User: The target is an EthD domain-containing protein: MVRLTVLYPKSGDTRFDMDYYLQKHIPLVKEKLTPFGLVRGDLEEGLAGPAPGTAPAYHLIGSLSFNSLEELQKALAAHGEEIAADIPNYTDSKPQMQISKVLEVKEPAASA

The starting minibinder is: GPDTPEEIELRVLDAAMDEMKPKREAKADASTREELARLFIIFTDIAAARFNLKKAIAAGDREQLRKFAREYRRFYEQYRELINQ

Predicted starting complex, target first:
Amino acid sequence: MVRLTVLYPKSGDTRFDMDYYLQKHIPLVKEKLTPFGLVRGDLEEGLAGPAPGTAPAYHLIGSLSFNSLEELQKALAAHGEEIAADIPNYTDSKPQMQISKVLEVKEPAASA
Amino acid sequence: GPDTPEEIELRVLDAAMDEMKPKREAKADASTREELARLFIIFTDIAAARFNLKKAIAAGDREQLRKFAREYRRFYEQYRELINQ
Repeated sequence: MVRLTVLYPKSGDTRFDMDYYLQKHIPLVKEKLTPFGLVRGDLEEGLAGPAPGTAPAYHLIGSLSFNSLEELQKALAAHGEEIAADIPNYTDSKPQMQISKVLEVKEPAASA
Repeated sequence: GPDTPEEIELRVLDAAMDEMKPKREAKADASTREELARLFIIFTDIAAARFNLKKAIAAGDREQLRKFAREYRRFYEQYRELINQ
């Protein structure tokens, strides 16, 4: 399983229009990418930084999971431009991105 | 009044981006994950520059017009170079 993670830094006077993102952008992404094998999307709204009373580093972290890199590549080749063009409609934060392999962590064996 | 040089450039760069679309799609189909990530990143920069240029036109902000027209052209040129590799 591979994952495209998109991070929206919370810095300075940047804005993030959560209502547009949830009601317009996410439905667009689901409509366009589901035919290309999108398995799931995960959305994480920033709550806090690691120390008490600190702001989160990001407005939002969004992830799109596919079974294979080939499917993710075809999805972005077909619709990546259209999806990227919608970003300014909900944020002036410059997104950071990476493609990752999802790892499985096995439980330790029971002690003898 | 008459279109500014930046309003004319917006239309020129939009047309150039539209002409590149079949070549961009073919390049993205053939790309490795590193190449595809680079293409997507450059395209988000283009989208932001284009959006901000349109916003500056609506506001009549001459300094922002010049800034974002230059950014749109700069990112377009980077994109075109990458597509032609």

All structures and binding outcomes here are model predictions, with nothing measured.

The first edit is F51H, in binder helix 2, where Phe51 rests against target Pro88. Is predicted binding better, or not?

Expert: Not better; about unchanged. His51 still meets Pro88, which suggests that either flat ring can cover the proline. The starting design remains the incumbent, the best so far.

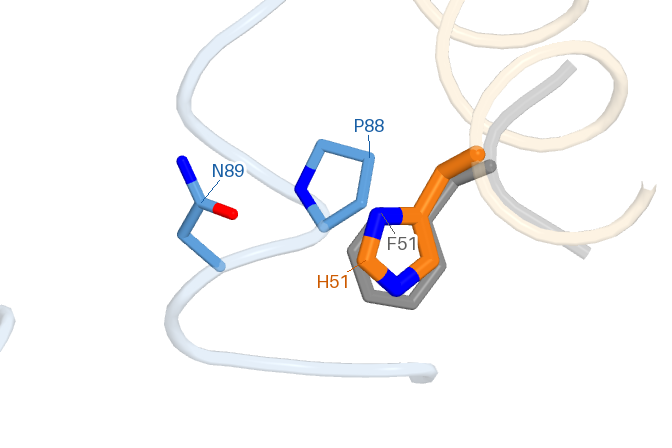
F51H is shown by target Pro88 and Asn89, with the old side chain gray, the new one orange and target residues blue. The close-ups each come from a single predicted structure, whose polar contacts are dashed; only those that persist from model to model count as bonds in the text.

User: Indicate whether F51V, replacing that same ring on target Pro88, raises, lowers or preserves predicted binding.

Expert: Lowers it. The variant cannot be placed reliably on the target. Valine may be too short to cover the proline.

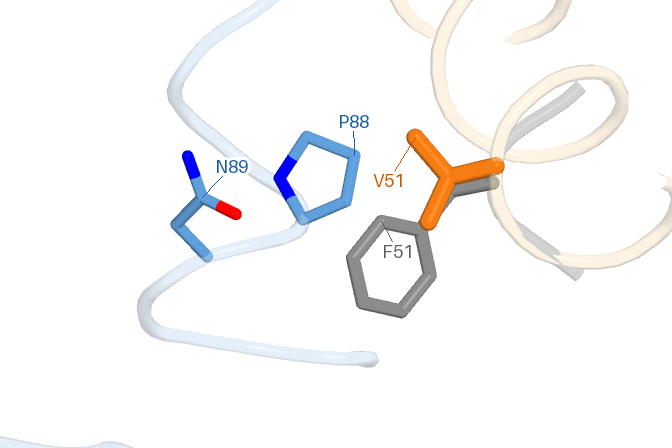
F51V is shown by target Pro88 and Asn89.

User: Relative to the incumbent, would F51M, a flexible chain replacing the ring on target Pro88, be expected to raise or lower binding?

Expert: Lower it, most likely. No dependable pose emerges. Since histidine is tolerated, ring shape seems to matter more than hydrophobicity.

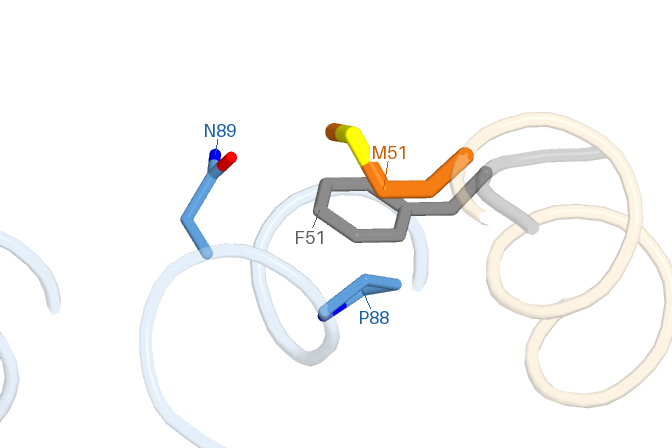
F51M is shown by target Pro88 and Asn89.

User: A47F enlarges a helix 2 alanine that grazes target Ala84, Ala85 and Pro88. Is predicted binding better?

Expert: No, about the same. Phe47 lies against target Glu81, Ala84 and Ala85, but the added contact brings no evident benefit.

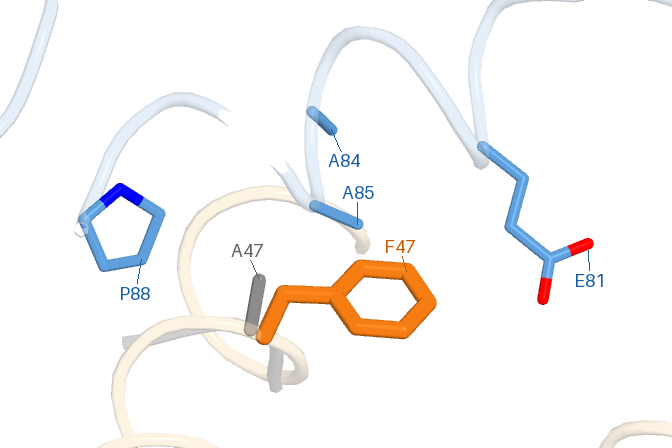
A47F is shown with target Glu81, Ala84, Ala85 and Pro88.

User: Does A47L, at that same lightly touching alanine, raise, lower or preserve modelled binding?

Expert: Lowers it, and the docking becomes uncertain. Size alone cannot be why, since phenylalanine fits. Perhaps branched leucine sits less easily against the target helix than a flat ring.

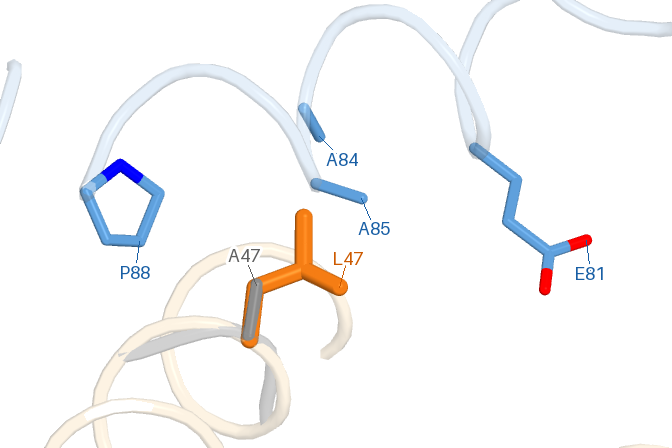
A47L is laid onto the incumbent's pose by target Glu81, Ala84, Ala85 and Pro88.

User: K21M replaces a helix 1 lysine with no consistent target contact. Would you expect binding to rise or fall?

Expert: Fall, most likely. There is no trustworthy pose, and the lysine's contacts do not explain the loss.

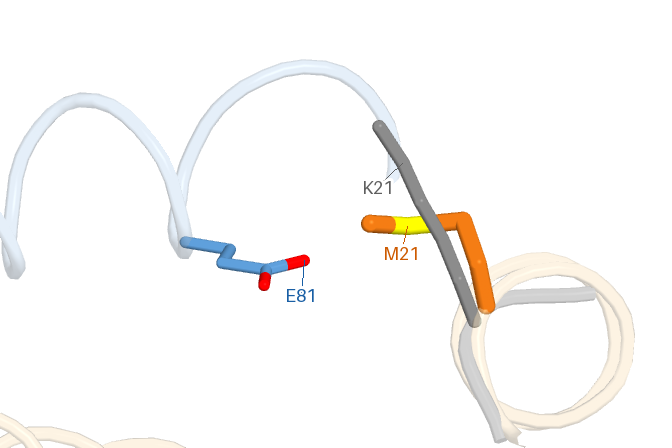
K21M is laid onto the incumbent's pose by target Glu81.

User: F40T shrinks a helix 2 residue lying against target Gly80, Ala84 and Met97. Is predicted binding better, or not?

Expert: It's worse, and the binder finds no convincing placement. Small, polar threonine probably cannot cover the nonpolar patch beneath the ring.

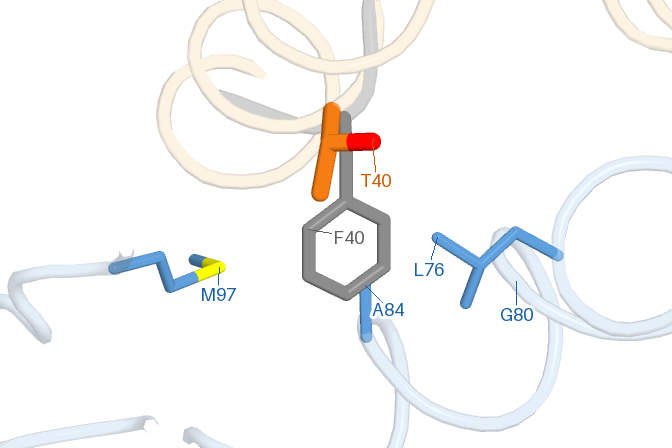
F40T is laid onto the incumbent's pose by target Leu76, Gly80, Ala84 and Met97.

User: Binder Thr44, in helix 2, brushes target Ala84, Ile87 and Met97. Indicate whether T44M raises, lowers or preserves computed binding.

Expert: Lowers it. The complex is too uncertain to read contacts from, but there may be little room for a long side chain.

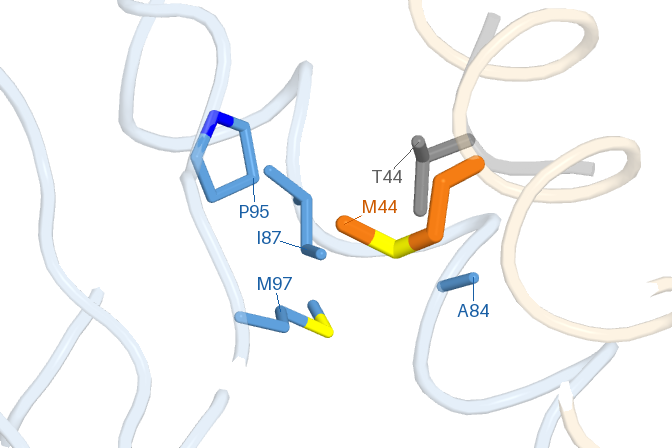
T44M is shown with target Ala84, Ile87, Pro95 and Met97.

User: Ser31, in the binder's loop, has a backbone hydrogen bond with target Gln73. Would S31L be expected to raise or lower binding?

Expert: Raise it, most likely, and by a lot. This variant becomes the incumbent. Leu31 keeps the hydrogen bond, and the contacts change elsewhere. Binder Met17 now meets target Glu81, while binder Arg24 moves its packing from Glu81 to target Ala77 and hydrogen-bonds to that backbone. Binder Ala28 loses touch with target Ala77, and binder Phe40 with target Gly80. Leucine may favor a loop shape that seats the helices better, since its own contacts do not explain the gain.

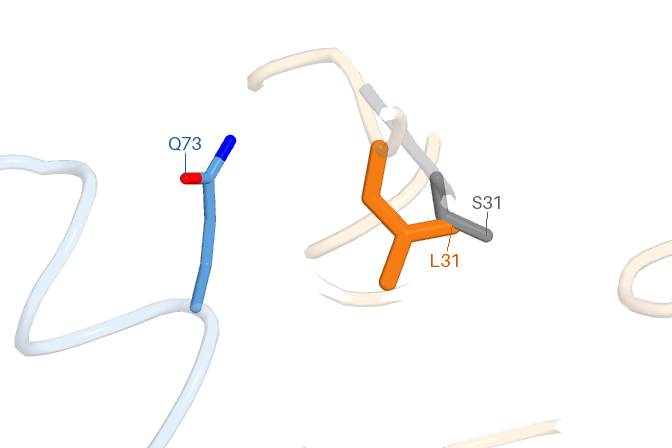
S31L is shown by target Gln73.

User: With Leu31 carried forward, binder Phe51 still rests on target Pro88. Is predicted binding better after F51H now?

Expert: Not better; essentially unchanged. His51 keeps the proline contact, again suggesting that either ring serves. Phe51 stays.

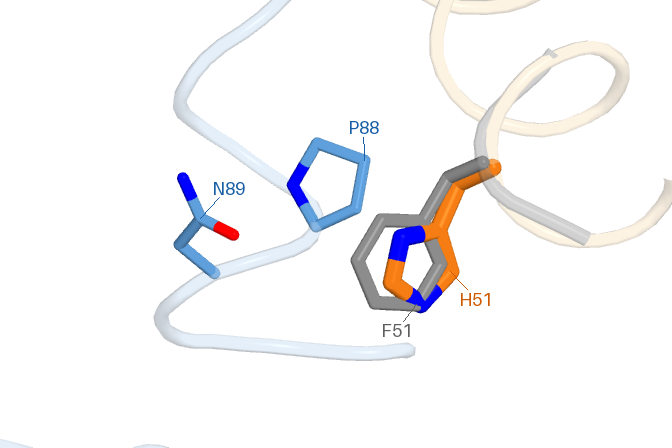
F51H is shown by target Pro88 and Asn89.

User: Binder Thr44 now sits against target Pro95. Does T44V raise, lower or preserve predicted binding?

Expert: Preserves it. Val44 also touches Pro95. Valine has nearly threonine's shape without the hydroxyl, so compactness probably matters more than polarity. Thr44 stays.

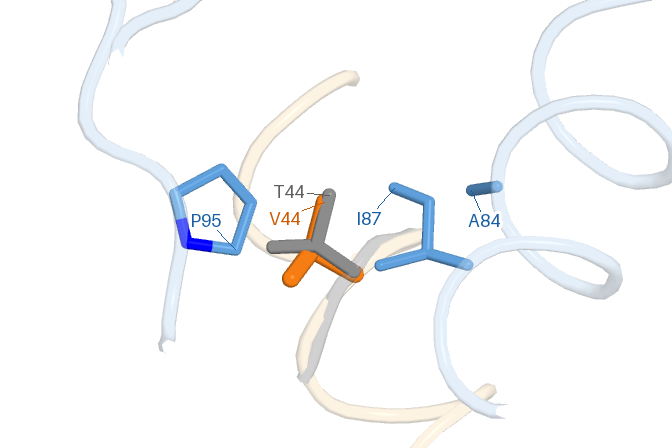
T44V is shown with target Ala84, Ile87 and Pro95.

User: R33E reverses the charge of a helix 2 residue touching target Leu69. Relative to the incumbent, is binding expected to rise or fall?

Expert: Rise, most likely, making this the new incumbent. Glu33 still touches Leu69, and binder Phe40 gains contact with target Leu4. No new salt bridge appears, so any role for the charge is unclear. A better seating of Phe40 may contribute.

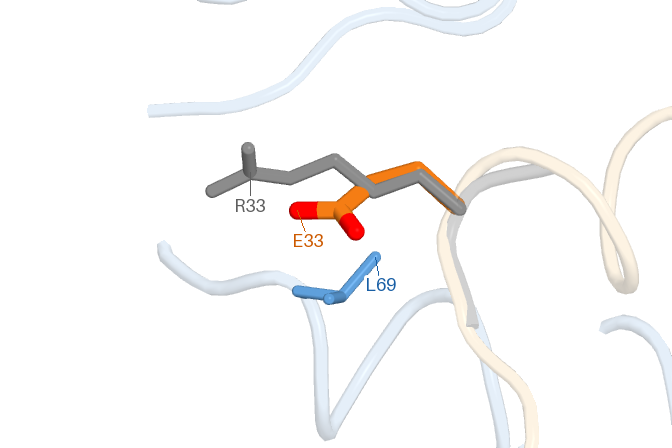
R33E is shown by target Leu69.

User: In the binder carrying Leu31 and Glu33, Glu25 of helix 1 leans on target Ala78. Is modelled binding better after E25M?

Expert: No, much the same. Met25 covers target Ala77 as well as Ala78, and binder Thr44 reaches target Ile87. The extra packing may be too shallow to matter, and Glu25 stays.

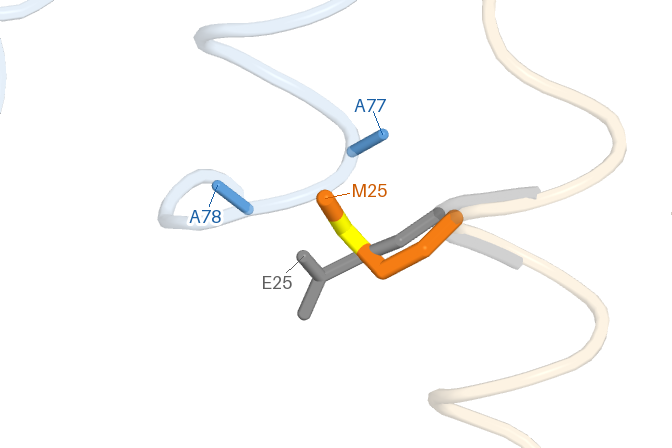
E25M is shown with target Ala77 and Ala78.

User: Binder Asp29, in helix 1, only skims target Gln73. Indicate whether D29L raises, lowers or preserves predicted binding.

Expert: Preserves it. Leu29 contacts target Glu70, Gln73 and Lys74, while binder Phe40 loses target Leu4. Those polar neighbors probably offer leucine little reward.

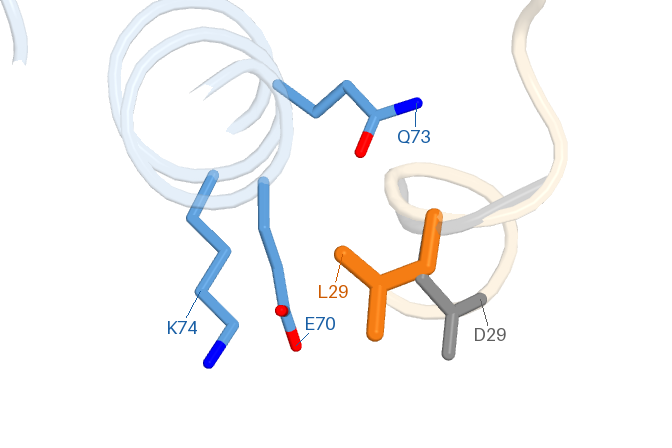
D29L is shown with target Glu70, Gln73 and Lys74.

User: Would D29Q, a neutral polar replacement for that aspartate near target Gln73, be expected to raise or lower binding?

Expert: Neither; it would likely leave binding unchanged. Gln29 meets target Glu70 and Lys74, and binder Phe40 again loses target Leu4. Gains and losses may cancel in both variants, and Asp29 stays.

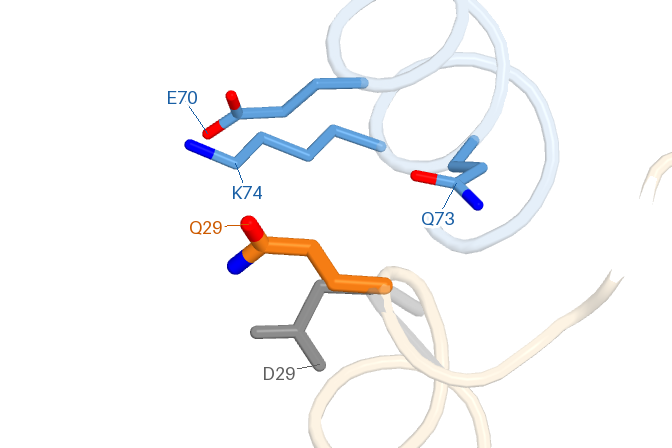
D29Q is shown with target Glu70, Gln73 and Lys74.

User: F40Y adds a hydroxyl to the binder ring now nestled against target Leu4, Val6, Leu76 and Met97. Is predicted binding better, or not?

Expert: Not better; about level. Tyr40 keeps target Leu4, Leu76 and Met97, exchanging Val6 for Gly80 and Ala84, while binder Thr44 picks up target Ile87. Given the loss with threonine, a large ring seems to be what counts. Phe40 stays.

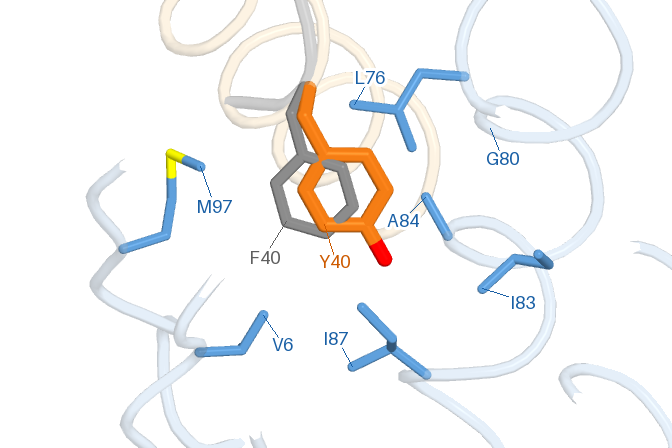
F40Y is shown among target residues including Val6, Leu76, Gly80, Ala84 and Met97.

User: Binder Ala37, in helix 2, touches target Met97. Does A37W raise, lower or preserve computed binding?

Expert: Lowers it sharply. Trp37 reaches target Leu4, Leu76, Met97, Gln98 and Ile99, but the binder shifts. Its Glu33, Leu36 and Phe40 gain target Gln73, Ala77 and Gly80, respectively, while its Met17, Arg24 and Glu25 lose their packing against target Glu81, Ala77 and Ala78. The bulky indole probably acts as a wedge that lifts helix 1 away.

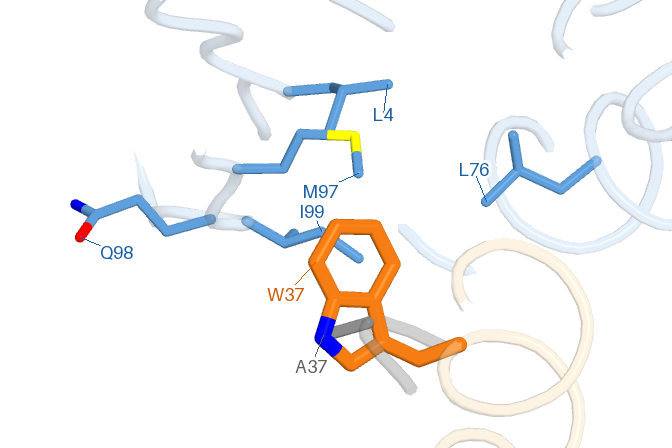
A37W is shown with target Leu4, Leu76, Met97, Gln98 and Ile99.

User: Which design is best overall?

Expert: The variant with S31L and R33E, which has a confidently modelled interface and is predicted to bind far better than the start: GPDTPEEIELRVLDAAMDEMKPKREAKADALTEEELARLFIIFTDIAAARFNLKKAIAAGDREQLRKFAREYRRFYEQYRELINQ

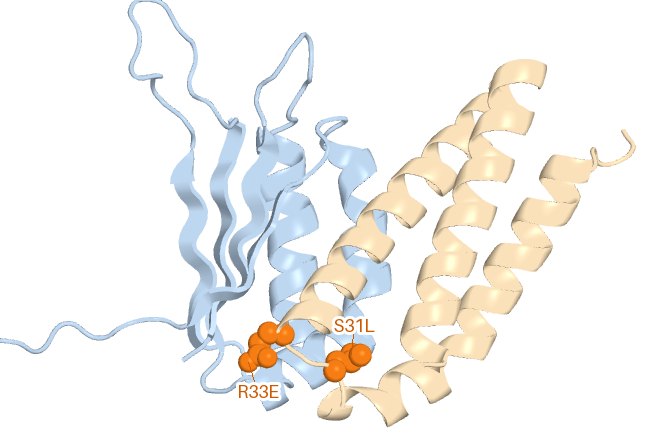
The final complex is shown with the target pale blue, the binder pale orange and side chains that differ from the start as orange spheres.

User: What does this target want from a binder?

Expert: The predictions favor a largely nonpolar face on binder helix 2. It places a large ring, phenylalanine or tyrosine, at 40 against target Leu4, Leu76 and Met97, and a flat ring, phenylalanine or histidine, at 51 on target Pro88. Small Ala37 and a compact threonine or valine at 44 appear to let the helix lie close. Leucine at binder loop position 31 brings the largest predicted gain, and glutamate at 33 adds to it.

Other modelled contacts are untested by edits: binder Leu36 sits among target Leu72, Gln73, Leu76 and Ile99, and binder Arg24 and Asp45 form salt bridges with target Glu81 and Lys94, respectively.

In the binder, the predictions disfavor losing the ring at 40 or 51, methionine at 21 or 44, leucine at 47 and especially tryptophan at 37. Extra contact from 25, 29 or 47 brings no predicted gain, so how the helices are seated appears to matter more than how much surface they touch.